Student: The target is the CopG protein from Hyphomicrobium: MITRRKVVAGIGAASACFIASAAQPTRAAGESLPAVTLHKDPNCDCCTEWGKHIQAAGFEVHAIQSKSVKALKDTLGVPKDLAGCHTAIVDGYVIEGHVPPDALLRLLKERPEAIGLAVAGMPMGSPGMGGTPEEYDVTLFTRTSRQSFGRYRASTRIG

The starting binder is: QTRAELFRRKLREFMREEGVSREEMRRLVLNPYDDFYDIIRENGLDVGLQISQYYMLARAVVDE

The two are predicted to dock like this:
Amino acid sequence: MITRRKVVAGIGAASACFIASAAQPTRAAGESLPAVTLHKDPNCDCCTEWGKHIQAAGFEVHAIQSKSVKALKDTLGVPKDLAGCHTAIVDGYVIEGHVPPDALLRLLKERPEAIGLAVAGMPMGSPGMGGTPEEYDVTLFTRTSRQSFGRYRASTRIG
Amino acid sequence: QTRAELFRRKLREFMREEGVSREEMRRLVLNPYDDFYDIIRENGLDVGLQISQYYMLARAVVDE
Repeated sequence: MITRRKVVAGIGAASACFIASAAQPTRAAGESLPAVTLHKDPNCDCCTEWGKHIQAAGFEVHAIQSKSVKALKDTLGVPKDLAGCHTAIVDGYVIEGHVPPDALLRLLKERPEAIGLAVAGMPMGSPGMGGTPEEYDVTLFTRTSRQSFGRYRASTRIG
Repeated sequence: QTRAELFRRKLREFMREEGVSREEMRRLVLNPYDDFYDIIRENGLDVGLQISQYYMLARAVVDE
């Protein structure tokens, strides 16, 4: 290679120098969190409390009260056995039930190809729920598959 | 004479009269898709509580 032969005036060093500066990676998703659209039954106090946990993690939360959240779950492809008490949409992902903010942040960093995350039911101690904390799974799901996205107690990942 | 005591009694009576086992009721309570809260309204179990209160009281009944 003899390019050292000077194409110096050309580009060489200049191009190398610009790479770092020109690539101002202004697009890190974690710097500007997407809004969370929360669909909940009007009488679901624990859904509202979940929203507060998500807000405390830095998200802007927009609540929509609906008596037809079950119909939305069907449209979005939430399996019946993974259903929680509310359904949220975050940057194209479905976030079903009392998903911990830590899991949501990790989902948005990793951006796997999936419908979204689910916490089935209303585990005691999960974000927005009272009671003695229970262990629960956060599930990453597609139309045809499911996999663990972590095991939790309260808002803390334990596996 | 609390609404909590009334709800627990109504839930136990409902389970007995309808033949719903503790295990079957636990499944309904743990899966919001089955719309346990509509069951409360449609079968005279509504005593004016919030969803989390019904959930916690129902869990106490079915977990024992």

Tutor: All structures and effects here are computed, not measured, with each outcome drawn from comparing predicted interfaces.

Student: Does S52Q favour binding or disfavour it?

Tutor: It is predicted to disfavour it. Ser52, in the binder's fourth helix, hydrogen-bonds to target Asp45 through both backbone and side chain. Glutamine keeps only the backbone bond and reaches target Met129 and Gly130 as the pose shifts. It may be too long here.

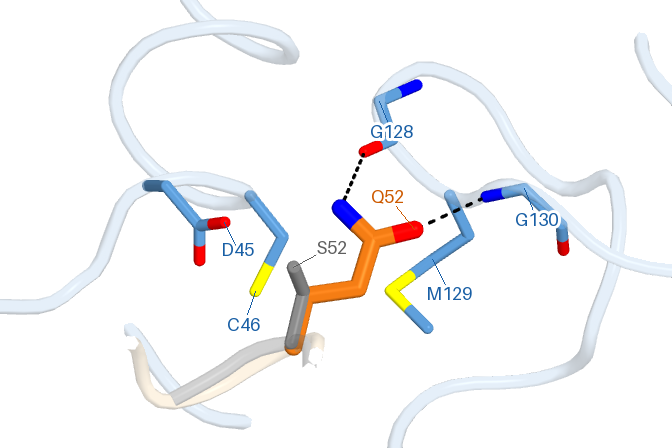
S52Q near target Asp45, Cys46, Met129 and Gly130, with the old side chain gray, the new one orange and target residues blue. Only one of the repeated predictions is pictured each time, with dashes for its possible hydrogen bonds; the description keeps to bonds found in a majority of the models.

Student: Would L30A make the binder better?

Tutor: Probably not; it looks worse. Leucine and alanine at this second-helix position both just graze target Gly121, so the contacts don't explain the loss.

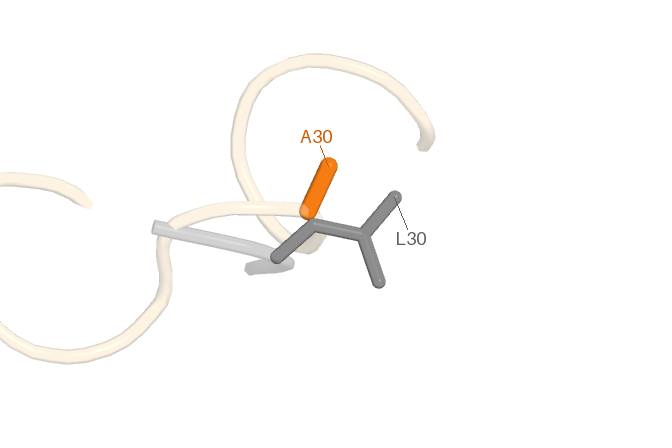
L30A, with no target residue close enough to draw.

Student: How does Q50E compare with the working design?

Tutor: It probably underperforms by a wide margin. The binder's loop residue Gln50 rests against target Asp45, and glutamate puts a negative charge there, which likely repels. The pose shifts, and binder Ile51 loses its backbone hydrogen bond to target Asn43.

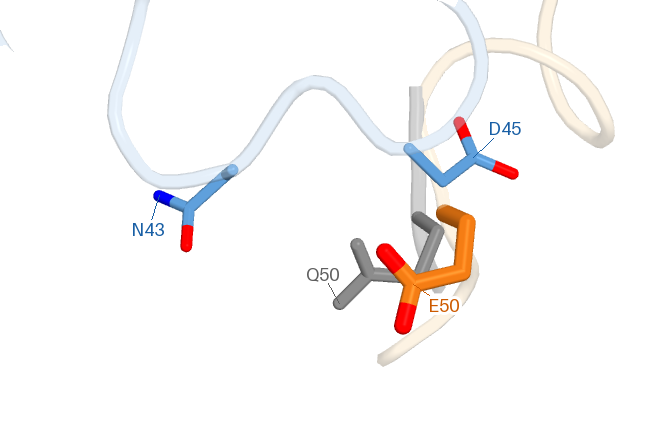
Q50E beside target Asn43 and Asp45.

Student: I need a binder at least as good as the working design. Does I51P clear that bar?

Tutor: No, it is predicted to fall far short. Ile51, in the fourth helix, nestles against target Asp41, Asn43, Cys44 and Met122. Proline gives up nearly all of this in a shifted pose. The backbone bond to Asn43 also goes, perhaps because proline has no amide hydrogen to donate.

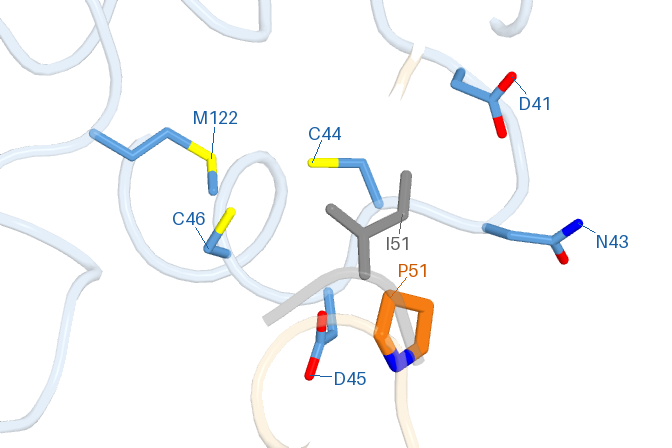
I51P with target Asp41, Asn43, Cys44 and Met122.

Student: Is binding better after L30R, or not?

Tutor: Not better; the prediction is much worse, although arginine gains a salt bridge to target Glu134 as the binder moves. Since alanine also hurts, Leu30 may support the binder's own fold.

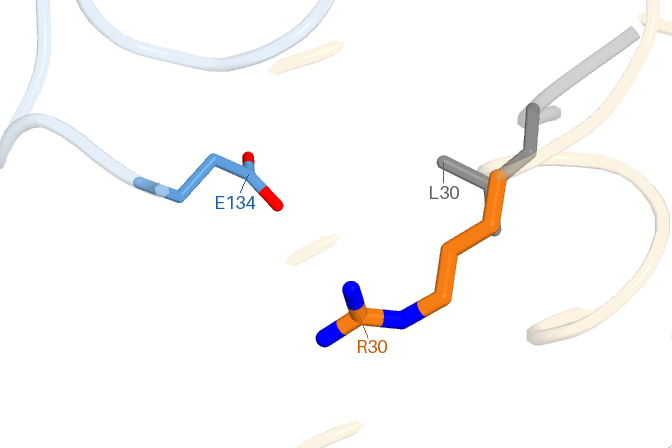
L30R with target Glu134.

Student: Up, down or flat: binding after Y55R?

Tutor: Sharply down, in the prediction. Tyr55, in the fourth helix, lies against target Met122 and Met129 and hydrogen-bonds to the Met122 backbone. The arginine mutant has no reliable placement, so its contacts are unknown. A charge plausibly suits these greasy methionines poorly.

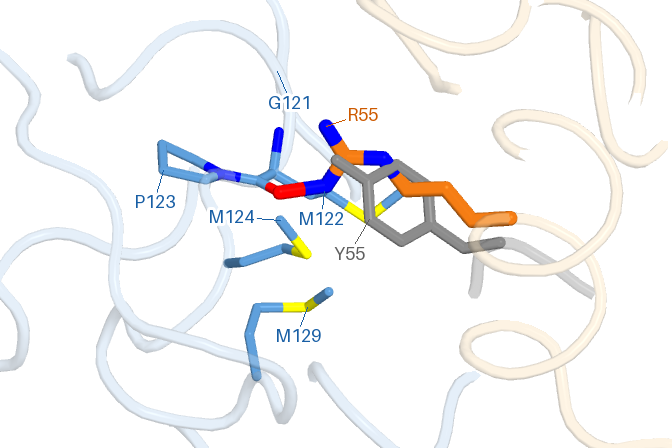
Y55R with target Met122, Met124 and Met129.

Student: Does D34E help binding or hinder it?

Tutor: Neither, the prediction suggests. Asp34, in the third helix, has no lasting target contact. Glutamate reaches target Lys80 and the Asp81 backbone, but the pose shifts and binder Ile51 loses packing against target Asp41 and Asn43. Gains and losses may cancel.

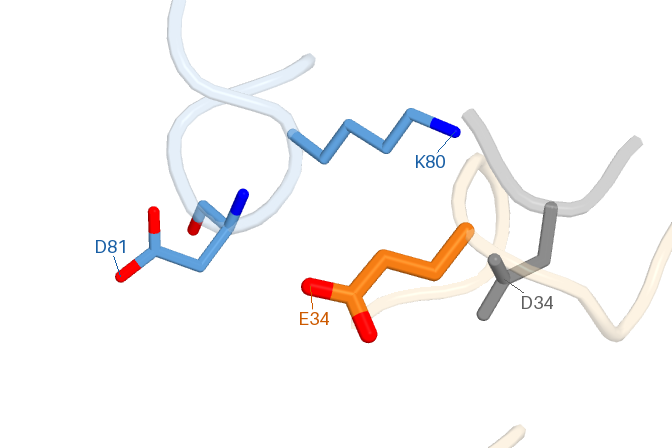
D34E near target Lys80 and Asp81.

Student: Would P32N improve the binder?

Tutor: Probably, yes, and it enters the working design. The binder's loop residue Pro32 sits against target Gly84, Cys85 and Gly121, whereas asparagine only brushes Lys80 and Asp81. Removing the rigid proline may let the binder settle differently. In the new pose, its Asp34 pairs with target Lys73, its Tyr37 meets target Asp41, and its Gln50 hydrogen-bonds to the target's Asp45 backbone.

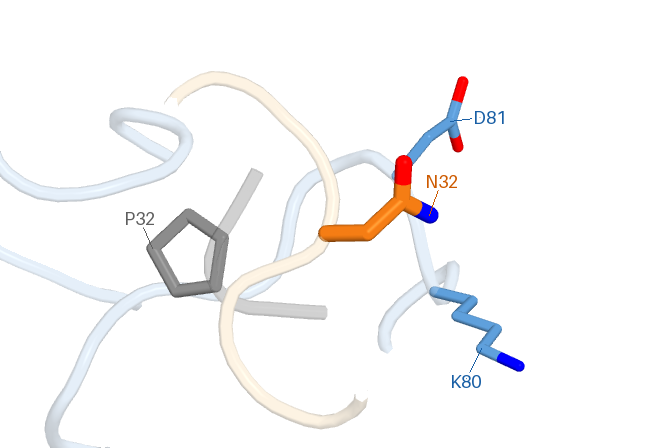
P32N near target Lys80 and Asp81, with the old binder laid onto the new pose.

Student: How does R59D measure up to the working design?

Tutor: It probably does far worse. Arg59, in the fourth helix, lies against target Met124 and forms a salt bridge with Glu134. Aspartate still touches the methionine but loses the bridge, and its charge likely suits that acidic neighbourhood badly.

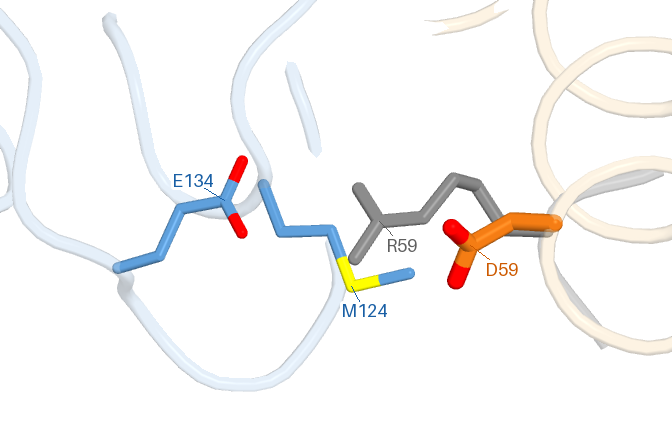
R59D with target Met124 and Glu134.

Student: Is Y33W at least as good as the working design?

Tutor: Yes, it is predicted to surpass it, so the replacement stays. In the current pose, Tyr33 of the third helix contacts target Gly84, Cys85 and Met122. Tryptophan keeps the last two, and its broad ring may cover these sulfur-containing residues better. Binder Asp35 also gains a salt bridge to target Lys70.

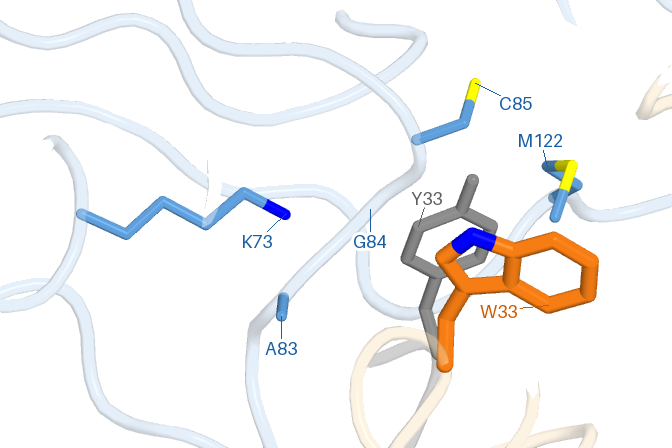
Y33W with target Gly84, Cys85 and Met122.

Student: Is binding better after S52P?

Tutor: Not better; it is predicted to be about unchanged, so serine stays. Proline loses both hydrogen bonds to target Asp45 but fits against Cys46 and Met129, while other contacts come and go. Those bonds appear dispensable when a compact residue packs well.

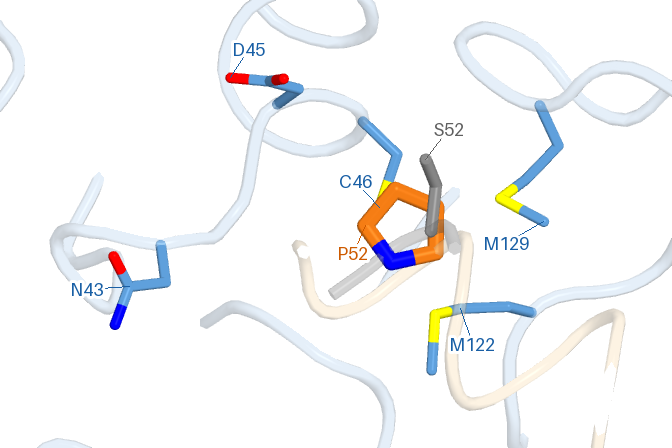
S52P with target Asp45, Cys46 and Met129.

Student: Up, down or flat after S52R?

Tutor: Down, by the prediction. Arginine keeps the backbone bond to target Asp45, trades serine's side-chain bond for a salt bridge and reaches Met129. With glutamine also worse and proline tolerated, compactness seems to matter more than charge pairing.

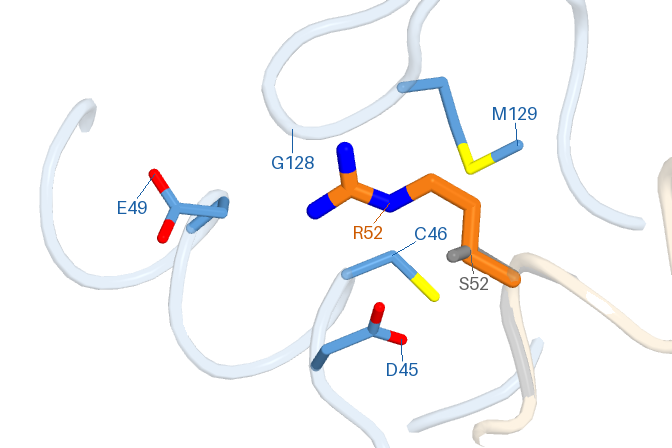
S52R with target Asp45, Cys46 and Met129.

Student: Does W33F favour binding or disfavour it?

Tutor: Neither, it seems from the prediction, and tryptophan remains. Phenylalanine still covers target Cys85 and Met122 and adds Gly84. A smaller ring evidently serves, so tryptophan's edge over tyrosine may reflect its less polar character more than its size.

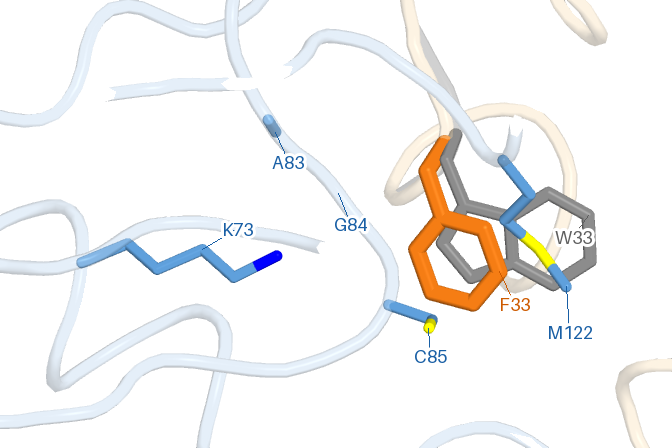
W33F with target Gly84, Cys85 and Met122.

Student: Would W33M make a better binder?

Tutor: Probably not; it looks far worse. Methionine keeps tryptophan's partners and adds target Ala83, Gly84 and Gly121, yet binder Tyr37 loses its hold on target Asp41. A flexible chain may not brace this region as a rigid ring does.

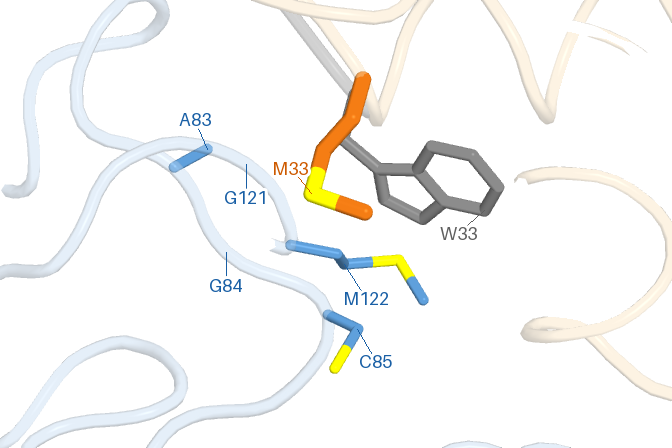
W33M with target Ala83, Gly84, Cys85, Gly121 and Met122.

Student: How does D35N compare with the working design?

Tutor: It probably matches it, and aspartate is kept. The salt bridge from this third-helix position to target Lys70 becomes a hydrogen bond, suggesting that a neutral polar partner is enough.

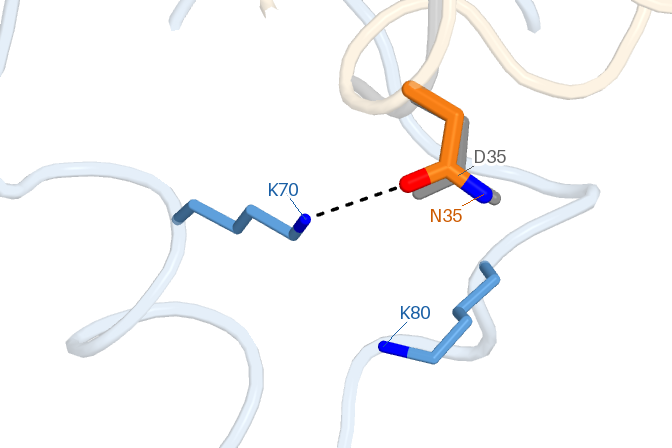
D35N near target Lys70 and Lys80.

Student: Does R59A at least equal the working design?

Tutor: No, it is predicted to fall short. Alanine loses both target Met124 and Glu134, and binder Tyr55 loses its hydrogen bond to target Met122. Together with the aspartate mutant, this suggests that arginine's reach and positive charge are both useful.

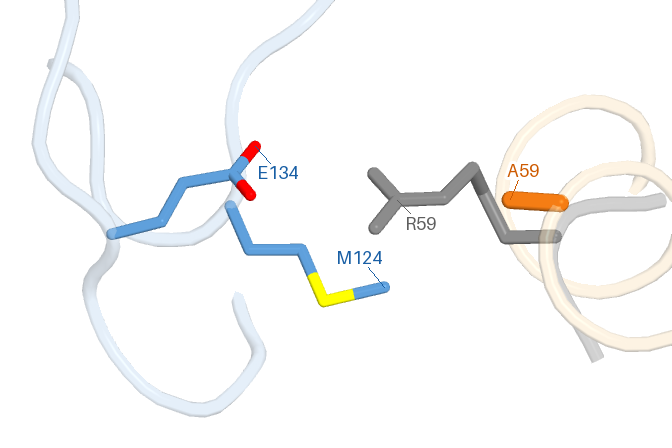
R59A with target Met124 and Glu134.

Student: Is binding better after Y55V, or not?

Tutor: No, it is expected to be worse. Valine still touches target Met122 but loses the hydrogen bond and the Met129 contact, and binder Gln50, Ile51 and Arg59 each lose a contact too. Being hydrophobic seems insufficient without tyrosine's long ring and hydroxyl.

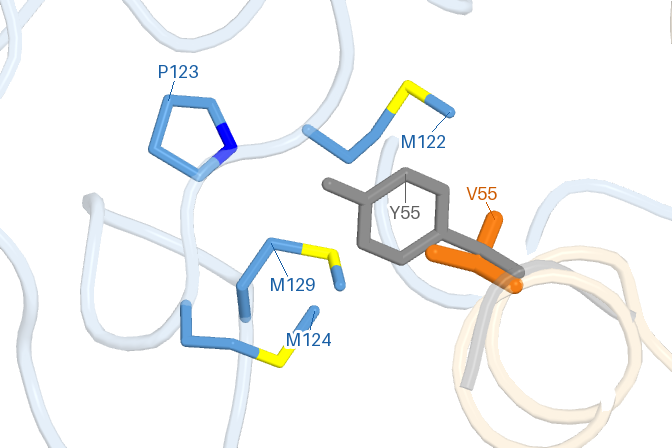
Y55V with target Met122 and Met129.

Student: Up, down or flat after N32Y?

Tutor: Predicted flat, so asparagine stays. Tyrosine leans on target Lys80 and Asp81, where asparagine only skims Lys80, while binder Tyr37 loses a hydrogen bond. That such different residues tie suggests the earlier gain came from removing proline.

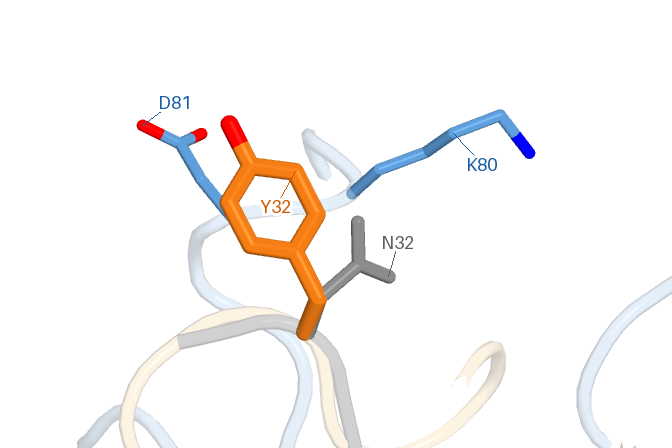
N32Y near target Lys80 and Asp81.

Student: Does Y37L help binding or hinder it?

Tutor: It is predicted to hinder it. Tyr37, in the third helix, both touches and hydrogen-bonds to target Asp41. Leucine makes no persistent target contact, presumably because it is shorter and has no hydroxyl.

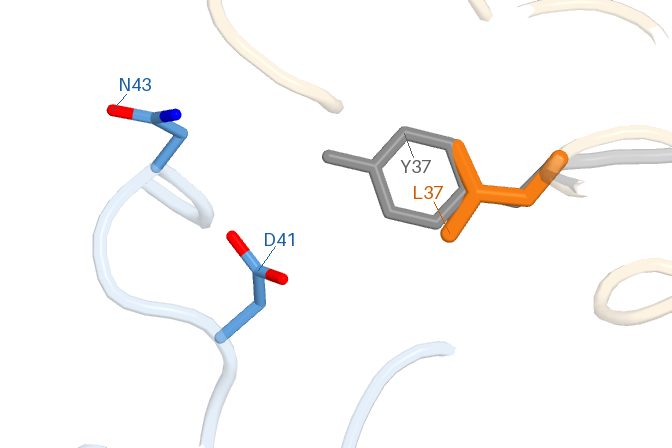
Y37L near target Asp41 and Asn43.

Student: Which design comes out best overall?

Tutor: P32N/Y33W, which has a confidently modelled interface and is predicted to be far better than the start: QTRAELFRRKLREFMREEGVSREEMRRLVLNNWDDFYDIIRENGLDVGLQISQYYMLARAVVDE

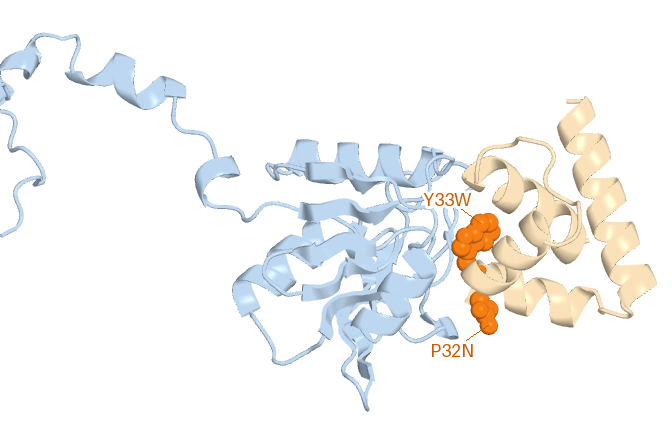
The final complex, with the target pale blue, the binder pale orange and side chains that differ from the start as orange spheres.

Student: What does this target want from a binder?

Tutor: The predictions favour hydrophobic packing around target Met122, supplied by the binder's Ile51, Tyr55 and an aromatic ring at position 33, preferably tryptophan or phenylalanine. At the acidic edges, they favour binder Tyr37 for target Asp41, binder Arg59 for target Glu134, and neutral Gln50 and a compact residue at 52 for target Asp45. Binder position 35 can meet target Lys70 with aspartate or asparagine, and Leu30 is best kept despite its slight contact.

They disfavour proline at binder positions 32 and 51, negative charge at 50 and 59, long side chains at 52, methionine at 33, and giving up either Tyr37 or Tyr55. An extra contact or salt bridge is not enough by itself to improve predicted binding.